Mutations in a nanobody directed at a sigma-70 domain-containing protein

Target, an RNA polymerase sigma-70 domain-containing protein (possibly one domain of it): MHYLEDHSSHVENNHMSADLSANRSASLRNALGLLDERSRDILEQRWLSEDKQTLHQLAAKYDVSAERIRQLEKNAMNKLRGAIGS

Starting nanobody, numbered sequentially along the chain: EVQLVESGGGLVQAGGSLRLSCAASGSISSILITGWYRQAPGKQRVVVASILLHVLPYYSNSVKGRFTISRDNAKNTVYLQMNSLKPEDTAVYYCWLYDGDSTDYWGQGTQVTVSS

This is the structural model for those sequences.
């Protein structure tokens, strides 16, 4: 078991999984806040909004190539993965 | 090649619940985000819920508090628990996966119909 200390009872795996998921979500949200503003905006507009933006729309917004946006997205993703662990 | 297979759709009365499942198979090197879109008749396909990097959920405003997205611990199956269903939730629901590089994968869609 890689969970927090499970002392008090035979708490069901569902509770432990929910607590772990909530903690990891908070960690990822914090890591998003530590990204530079452009990288955070790219991830938020691409994936965390009602109106999903394309690479080309963001490329136009930031006056860079779509490939540059893709690279910024990939780099931000790797930073987030590092911040929450494997 | 990744294949996504949805299940769990069907007909349900308003106020009811359904649980959608999406099993992913094939060669998956990485997953940036996975989740669910839906398309109502005559409308555009729109996001319902997603999970970023296996941990951070997103919900559209229309489903917050009613729907819950989750993953199997084996990480090859994503679920959408849909509670307090409304007729406006009637749509084809599509499982979706983006690997973070350039490739989107879509399931075939599963019909959810909510009768009043």
């Amino acid at each position: 078991m890689h969970y927090l200390e499970d002392h008090s009872s035979h708490v069901e795996n569902n509770h432990m999984s929910a607590d772990l998921s909530a903690n990891r979500s908070a960690s990822l949200r914090n890591a998003l806040g530590l990204l530079d503003e452009r990288s955070r905006d790219i991830l938020e507009q691409r994936w965390l909004s009602e109106d999903k933006q394309t690479l080309h729309q963001l490329a136009a917004k930031y006056d860079v190539s779509a490939e540059r946006i893709r690279q910024l997205e990939k780099n931000a993703m790797n930073k987030l993965r590092g911040a929450i662990g494997s | 090649e990744v294949q996504l297979v949805e299940s769990g759709g069907g007909l349900v009365q308003a106020g009811g619940s359904l649980r959608l499942s999406c099993a992913a198979s094939g060669s998956i090197s990485s997953i940036l985000i996975t989740g669910w879109y839906r398309q109502a008749p005559g409308k555009q396909r729109v996001v319902v819920a997603s999970i970023l990097l296996h941990v951070l959920p997103y919900y559209s405003n229309s489903v917050k508090g009613r729907f819950t997205i989750s993953r199997d611990n084996a990480k090859n199956t994503v679920y959408l628990q849909m509670n307090s269903l409304k007729p406006e939730d009637t749509a084809v629901y599509y499982c979706w996966l983006y690997d973070g590089d350039s490739t989107d994968y879509w399931g075939q869609g599963t019909q959810v119909t909510v009768s009043s």

All structures and outcomes described here were predicted by computation, and none was tested experimentally.

The first mutant carried L56F in CDR2, where the leucine lay against target L28. Its affinity was estimated to be lower than that of its parent, the starting design. No reliable binding pose emerged, so a poor fit of the larger ring could only be surmised. L56 was retained.

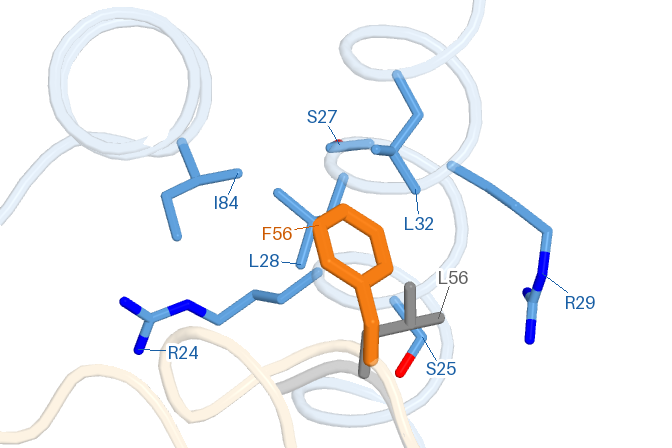
L56F overlaid on the parent's pose, with the old side chain in gray, the new one in orange and target residues, including L28 and R29, in blue. In every panel, a dashed line is a polar contact in that particular model; a bond that most other predictions lack is treated as absent in the text.

The next mutant combined L56Y, at the same contact with target L28, and P57R, at a CDR2 proline with no stable target contact. Predicted binding went down, and both mutations were dropped. The binder could not be placed with confidence, and the effects of adding a ring and replacing the proline could not be separated.

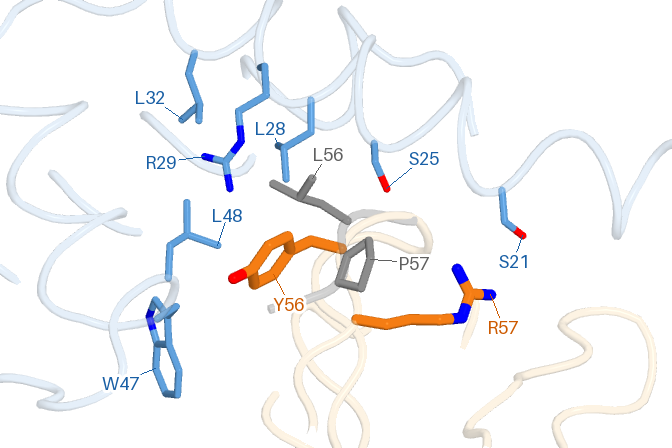
L56Y and P57R near target L28, R29, W47 and L48.

Y98R replaced a CDR3 tyrosine that rested on target W47 and hydrogen-bonded to target E73. The computed call was weaker binding, and Y98 stayed. The pose was uncertain. Arginine could in principle pair with E73, but it may have been a poor substitute for the ring against W47.

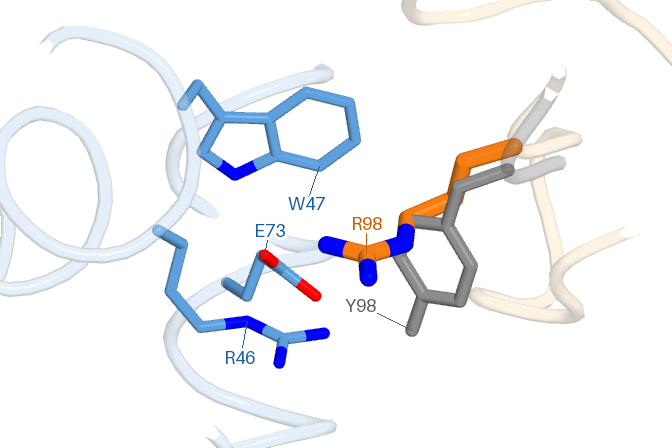
Y98R with target R46, W47 and E73.

L32N altered a CDR1 leucine that touched target W47, E73 and M77. In silico, it raised affinity greatly, and this mutant became the parent. N32 kept the M77 contact and hydrogen-bonded to target R81, while binder L52 gained target M77 and binder S102 gained target R70. A polar side chain may have suited this charged edge of the site, or removing the leucine may have let neighboring loops settle closer.

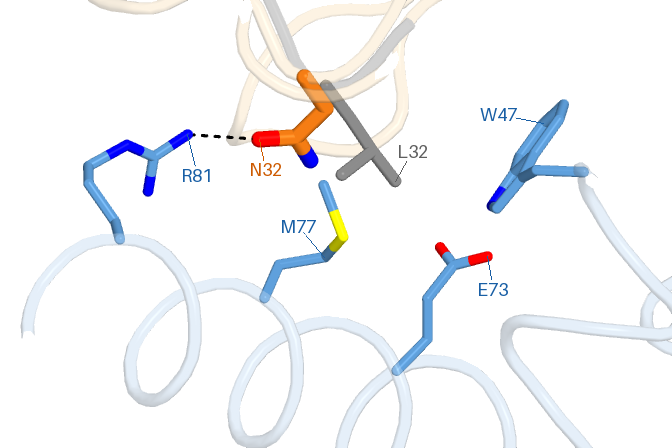
L32N with target W47, E73, M77 and R81.

L52Y changed a CDR2 leucine nestled against target L28, L48 and M77. Following this mutation, the nanobody was predicted to bind far more weakly, and the parent was kept. No dependable pose was obtained, but tyrosine was plausibly too large or too polar for this hydrophobic patch.

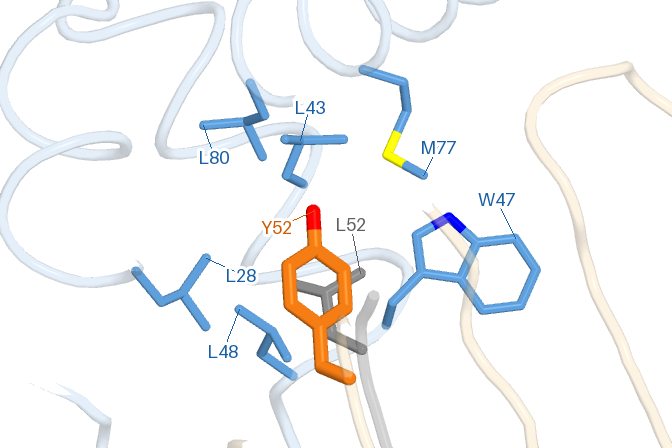
L52Y with target L28, W47, L48 and M77.

Y98W replaced the CDR3 tyrosine, which in this parent packed against target W47 and E73 and hydrogen-bonded to target R46 and E73. Affinity was estimated to be far below the parent's, and the mutation was discarded. The complex could not be modelled reliably. Aromatic character alone seemed insufficient, since tryptophan is bulkier and lacks the hydroxyl that can both donate and accept hydrogen bonds.

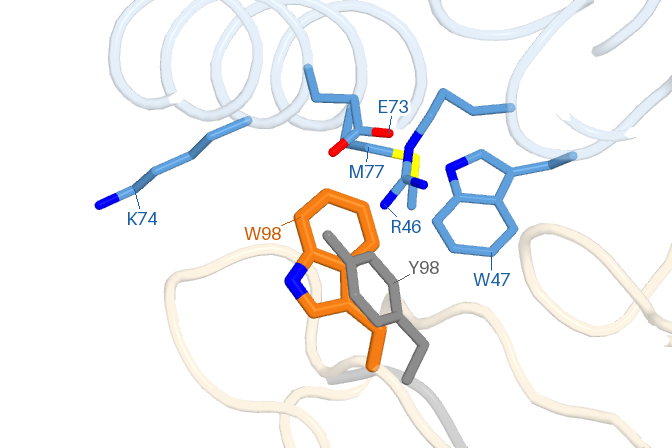
Y98W with target R46, W47, E73 and M77.

S29G in CDR1 was paired with G100D in CDR3. The serine had no persistent target contact, and the glycine only grazed target K74. Predicted binding went up, and both mutations were carried forward. G29 still made no stable contact, and D100 brushed target K74 and R81. Attraction to these basic residues or a change in loop shape may have helped, but the sparse contacts did not explain the gain, and neither mutation could be credited alone.

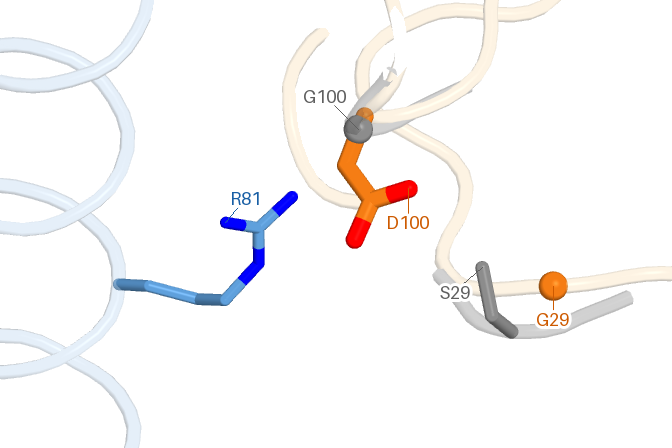
S29G and G100D with target R81.

N32F replaced the CDR1 asparagine that touched target M77 and hydrogen-bonded to target R81. The computed call was no real difference, so N32 remained. F32 lay against target K74 and M77, and binder S30 picked up a hydrogen bond to R81. The new contacts may have offset the loss of the asparagine's bond.

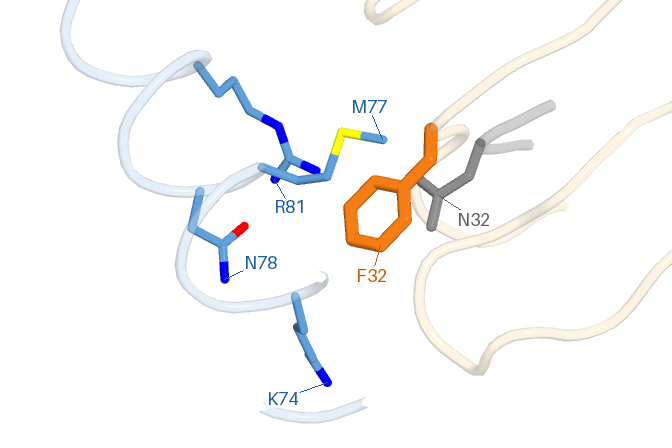
N32F with target K74, M77, N78 and R81.

Y98I put an aliphatic side chain in place of the tyrosine that engaged target R46, W47 and E73. In silico, affinity fell sharply, and the mutant was set aside. I98 still touched W47 but made neither hydrogen bond. Binder V55 gained target S25, whereas binder I33, L52 and N61 lost contacts with target M77, L48 and E50, respectively. The tyrosine thus appeared to help position the wider interface.

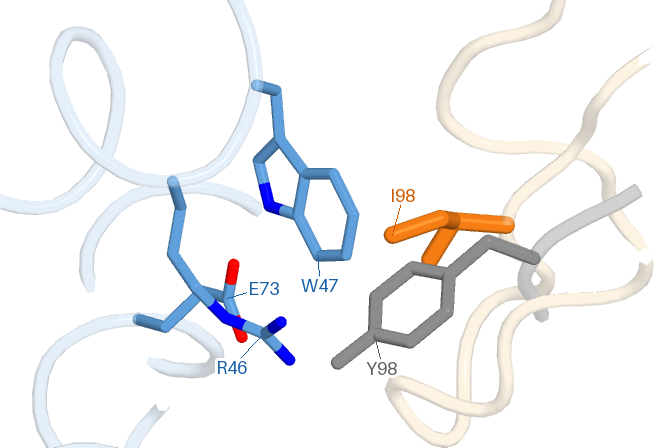
Y98I with target R46, W47 and E73.

I33V shortened a CDR1 residue that sat against target W47 and M77. Following this mutation, the nanobody was predicted to bind more strongly, and it became the parent. V33 kept only the W47 contact, and binder framework residue N61 gained packing against target E50. The smaller side chain may have allowed better seating around W47.

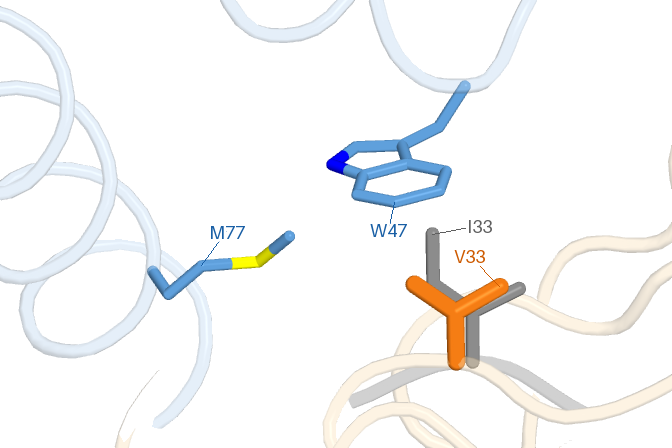
I33V with target W47 and M77.

T103V changed a CDR3 threonine that had no lasting contact with the target. Affinity was estimated to be close to the parent's, and the mutation was not adopted. The valine likewise made no stable contact, which probably explained the lack of effect.

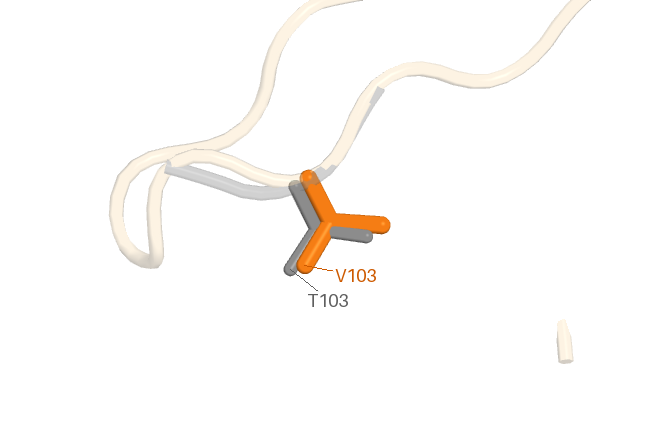
T103V, with no target residue near enough to be drawn.

D100S removed the charge from the CDR3 residue at the fringe of target K74 and R81. Predicted binding stayed about level, and D100 was kept. Serine made the same glancing contacts, suggesting that the negative charge had not been essential to the earlier gain from S29G and G100D.

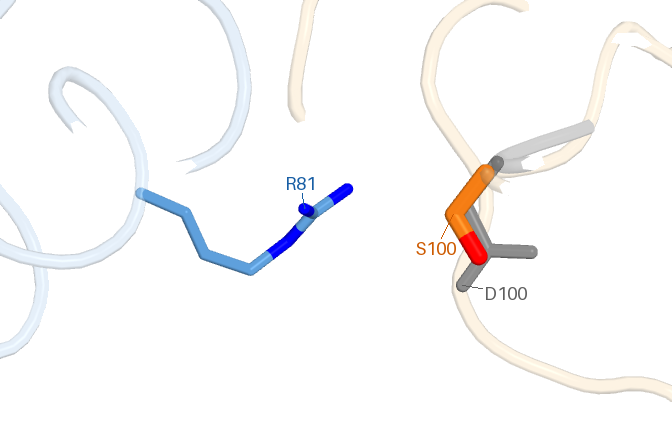
D100S with target R81.

L52Y was tried again in the updated parent, where the leucine still met target L28, L48 and M77. The computed call was much weaker binding, and L52 stayed. Y52 contacted target W47, L48 and M77, but both it and binder V55 lost target L28. The larger ring probably displaced this part of CDR2 from its hydrophobic partner.

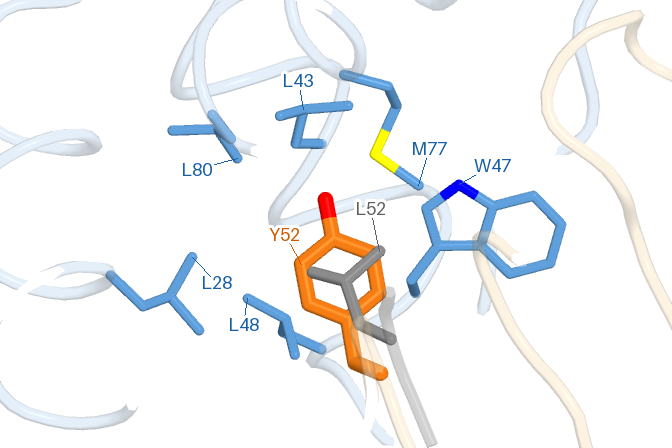
L52Y with target L28, W47, L48, M77 and L80.

L56F and Y98I were then combined. Binder L56 touched target L28, R29 and L48, and binder Y98 engaged target R46, W47 and E73. In silico, the pair lowered affinity greatly and was rejected. F56 lay against target S27, L28 and I84, while I98 kept only W47. Binder V55 lost its packing with target R24 and L28, as did binder N61 with target E50. Each mutation had been unfavorable alone in an earlier parent, so both may have contributed.

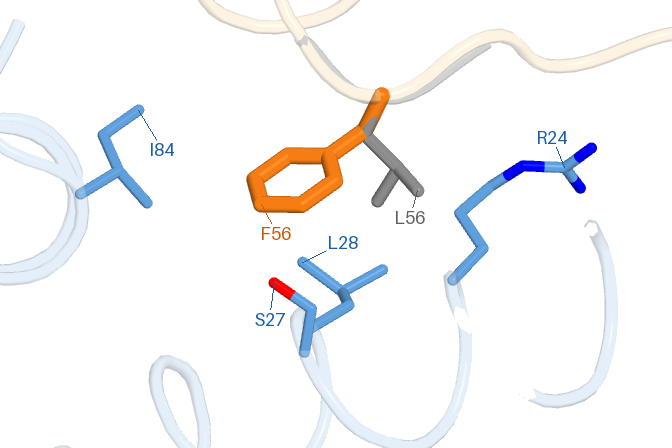
L56F in the double mutant, with the parent overlaid on the new pose, near target R24, S27, L28 and I84.

N32F was repeated in the parent carrying V33, again removing an asparagine that contacted target M77 and R81. The mutant was predicted to bind about as strongly as before, and N32 was retained. F32 again met target K74 and M77, this time with no new bond from binder S30. The earlier benefit of L32N may therefore have owed more to losing leucine than to bonding with R81.

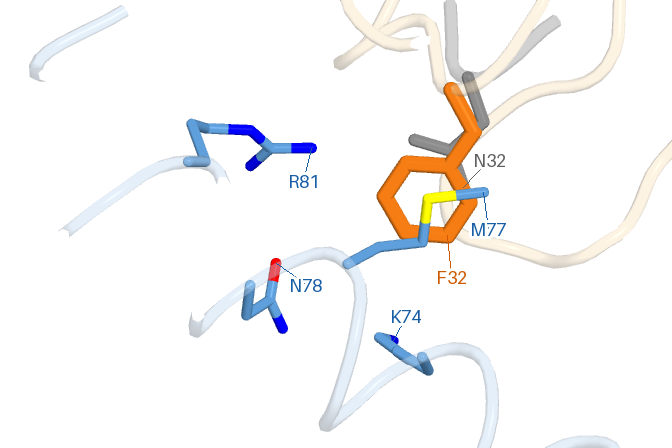
N32F beside target K74, M77, N78 and R81.

V55G removed a CDR2 side chain that rested on target R24, L28 and I84, at a position whose backbone hydrogen-bonded to target S25. Estimated affinity was similar to that of the parent, which was kept. G55 preserved the backbone bond. Binder L52 gained packing with target W47 and binder Y58 with target E50, and the backbone of binder L53 bonded to target R24. These adjustments may have compensated for the missing side chain.

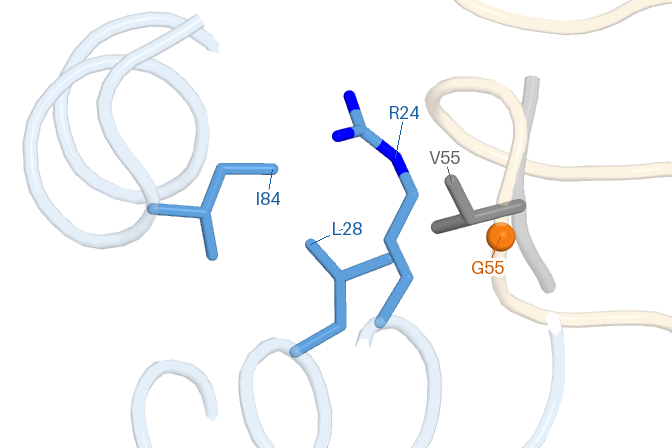
V55G with target R24, L28 and I84.

D101N neutralized a CDR3 aspartate that formed a salt bridge with target K74. Predicted binding held roughly steady, and D101 remained. N101 only skimmed K74, suggesting that the bridge contributed little, as is common for ion pairs exposed to water.

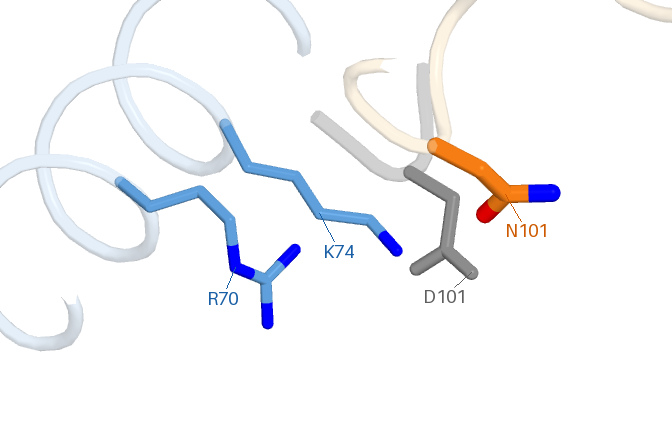
D101N with target R70 and K74.

D101Q replaced the same partner of target K74 with a longer neutral amide. The computed call was no appreciable difference, leaving the parent unchanged. Q101 made only marginal contact with K74, again implying that a charge was not needed here.

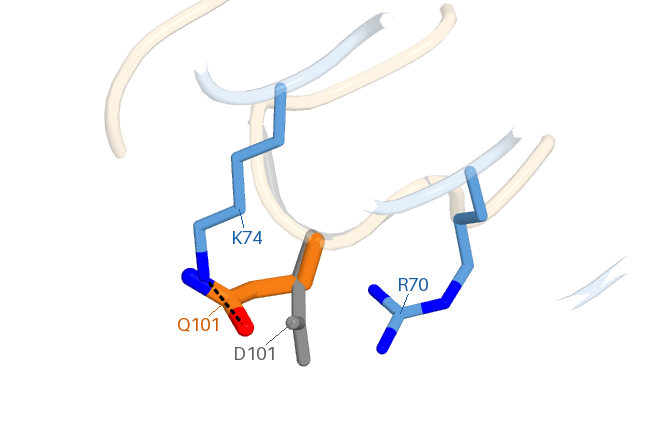
D101Q with target R70 and K74.

The best design carried S29G, L32N, I33V and G100D and was predicted, in a confidently modelled complex, to bind far better than the starting nanobody: EVQLVESGGGLVQAGGSLRLSCAASGSIGSINVTGWYRQAPGKQRVVVASILLHVLPYYSNSVKGRFTISRDNAKNTVYLQMNSLKPEDTAVYYCWLYDDDSTDYWGQGTQVTVSS

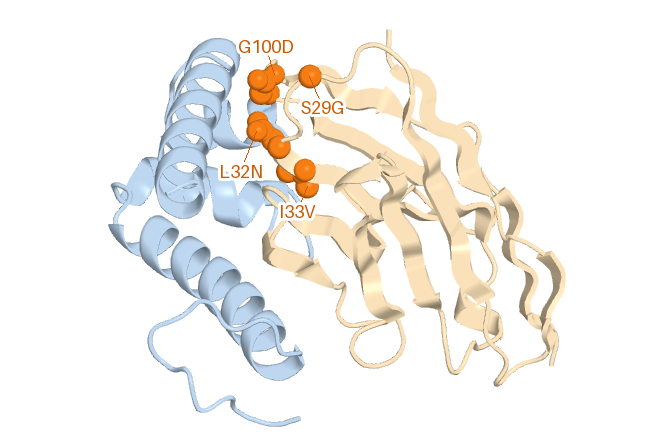
The final complex, with the target in pale blue, the binder in pale orange and side chains that differ from the start as orange spheres.

Overall, the predictions favored a binder that covered the hydrophobic surface formed by target L28, W47, L48 and M77 and hydrogen-bonded around its edge. The clearest preferences were for tyrosine at binder position 98, with its ring on target W47 and bonds to target R46 and E73, and for leucine at binder positions 52 and 56. In CDR1, valine was preferred to isoleucine at 33 and asparagine to leucine at 32, where phenylalanine served about as well as asparagine. Binder L53, Y58, N61 and W96 also lined the modelled interface but were never varied.

Binder positions 55, 100, 101 and 103 tolerated the substitutions tried, and individual negative charges near target K74 appeared dispensable. The predictions argued against tyrosine at 52, aromatic rings at 56, and replacing Y98 with arginine, tryptophan or isoleucine.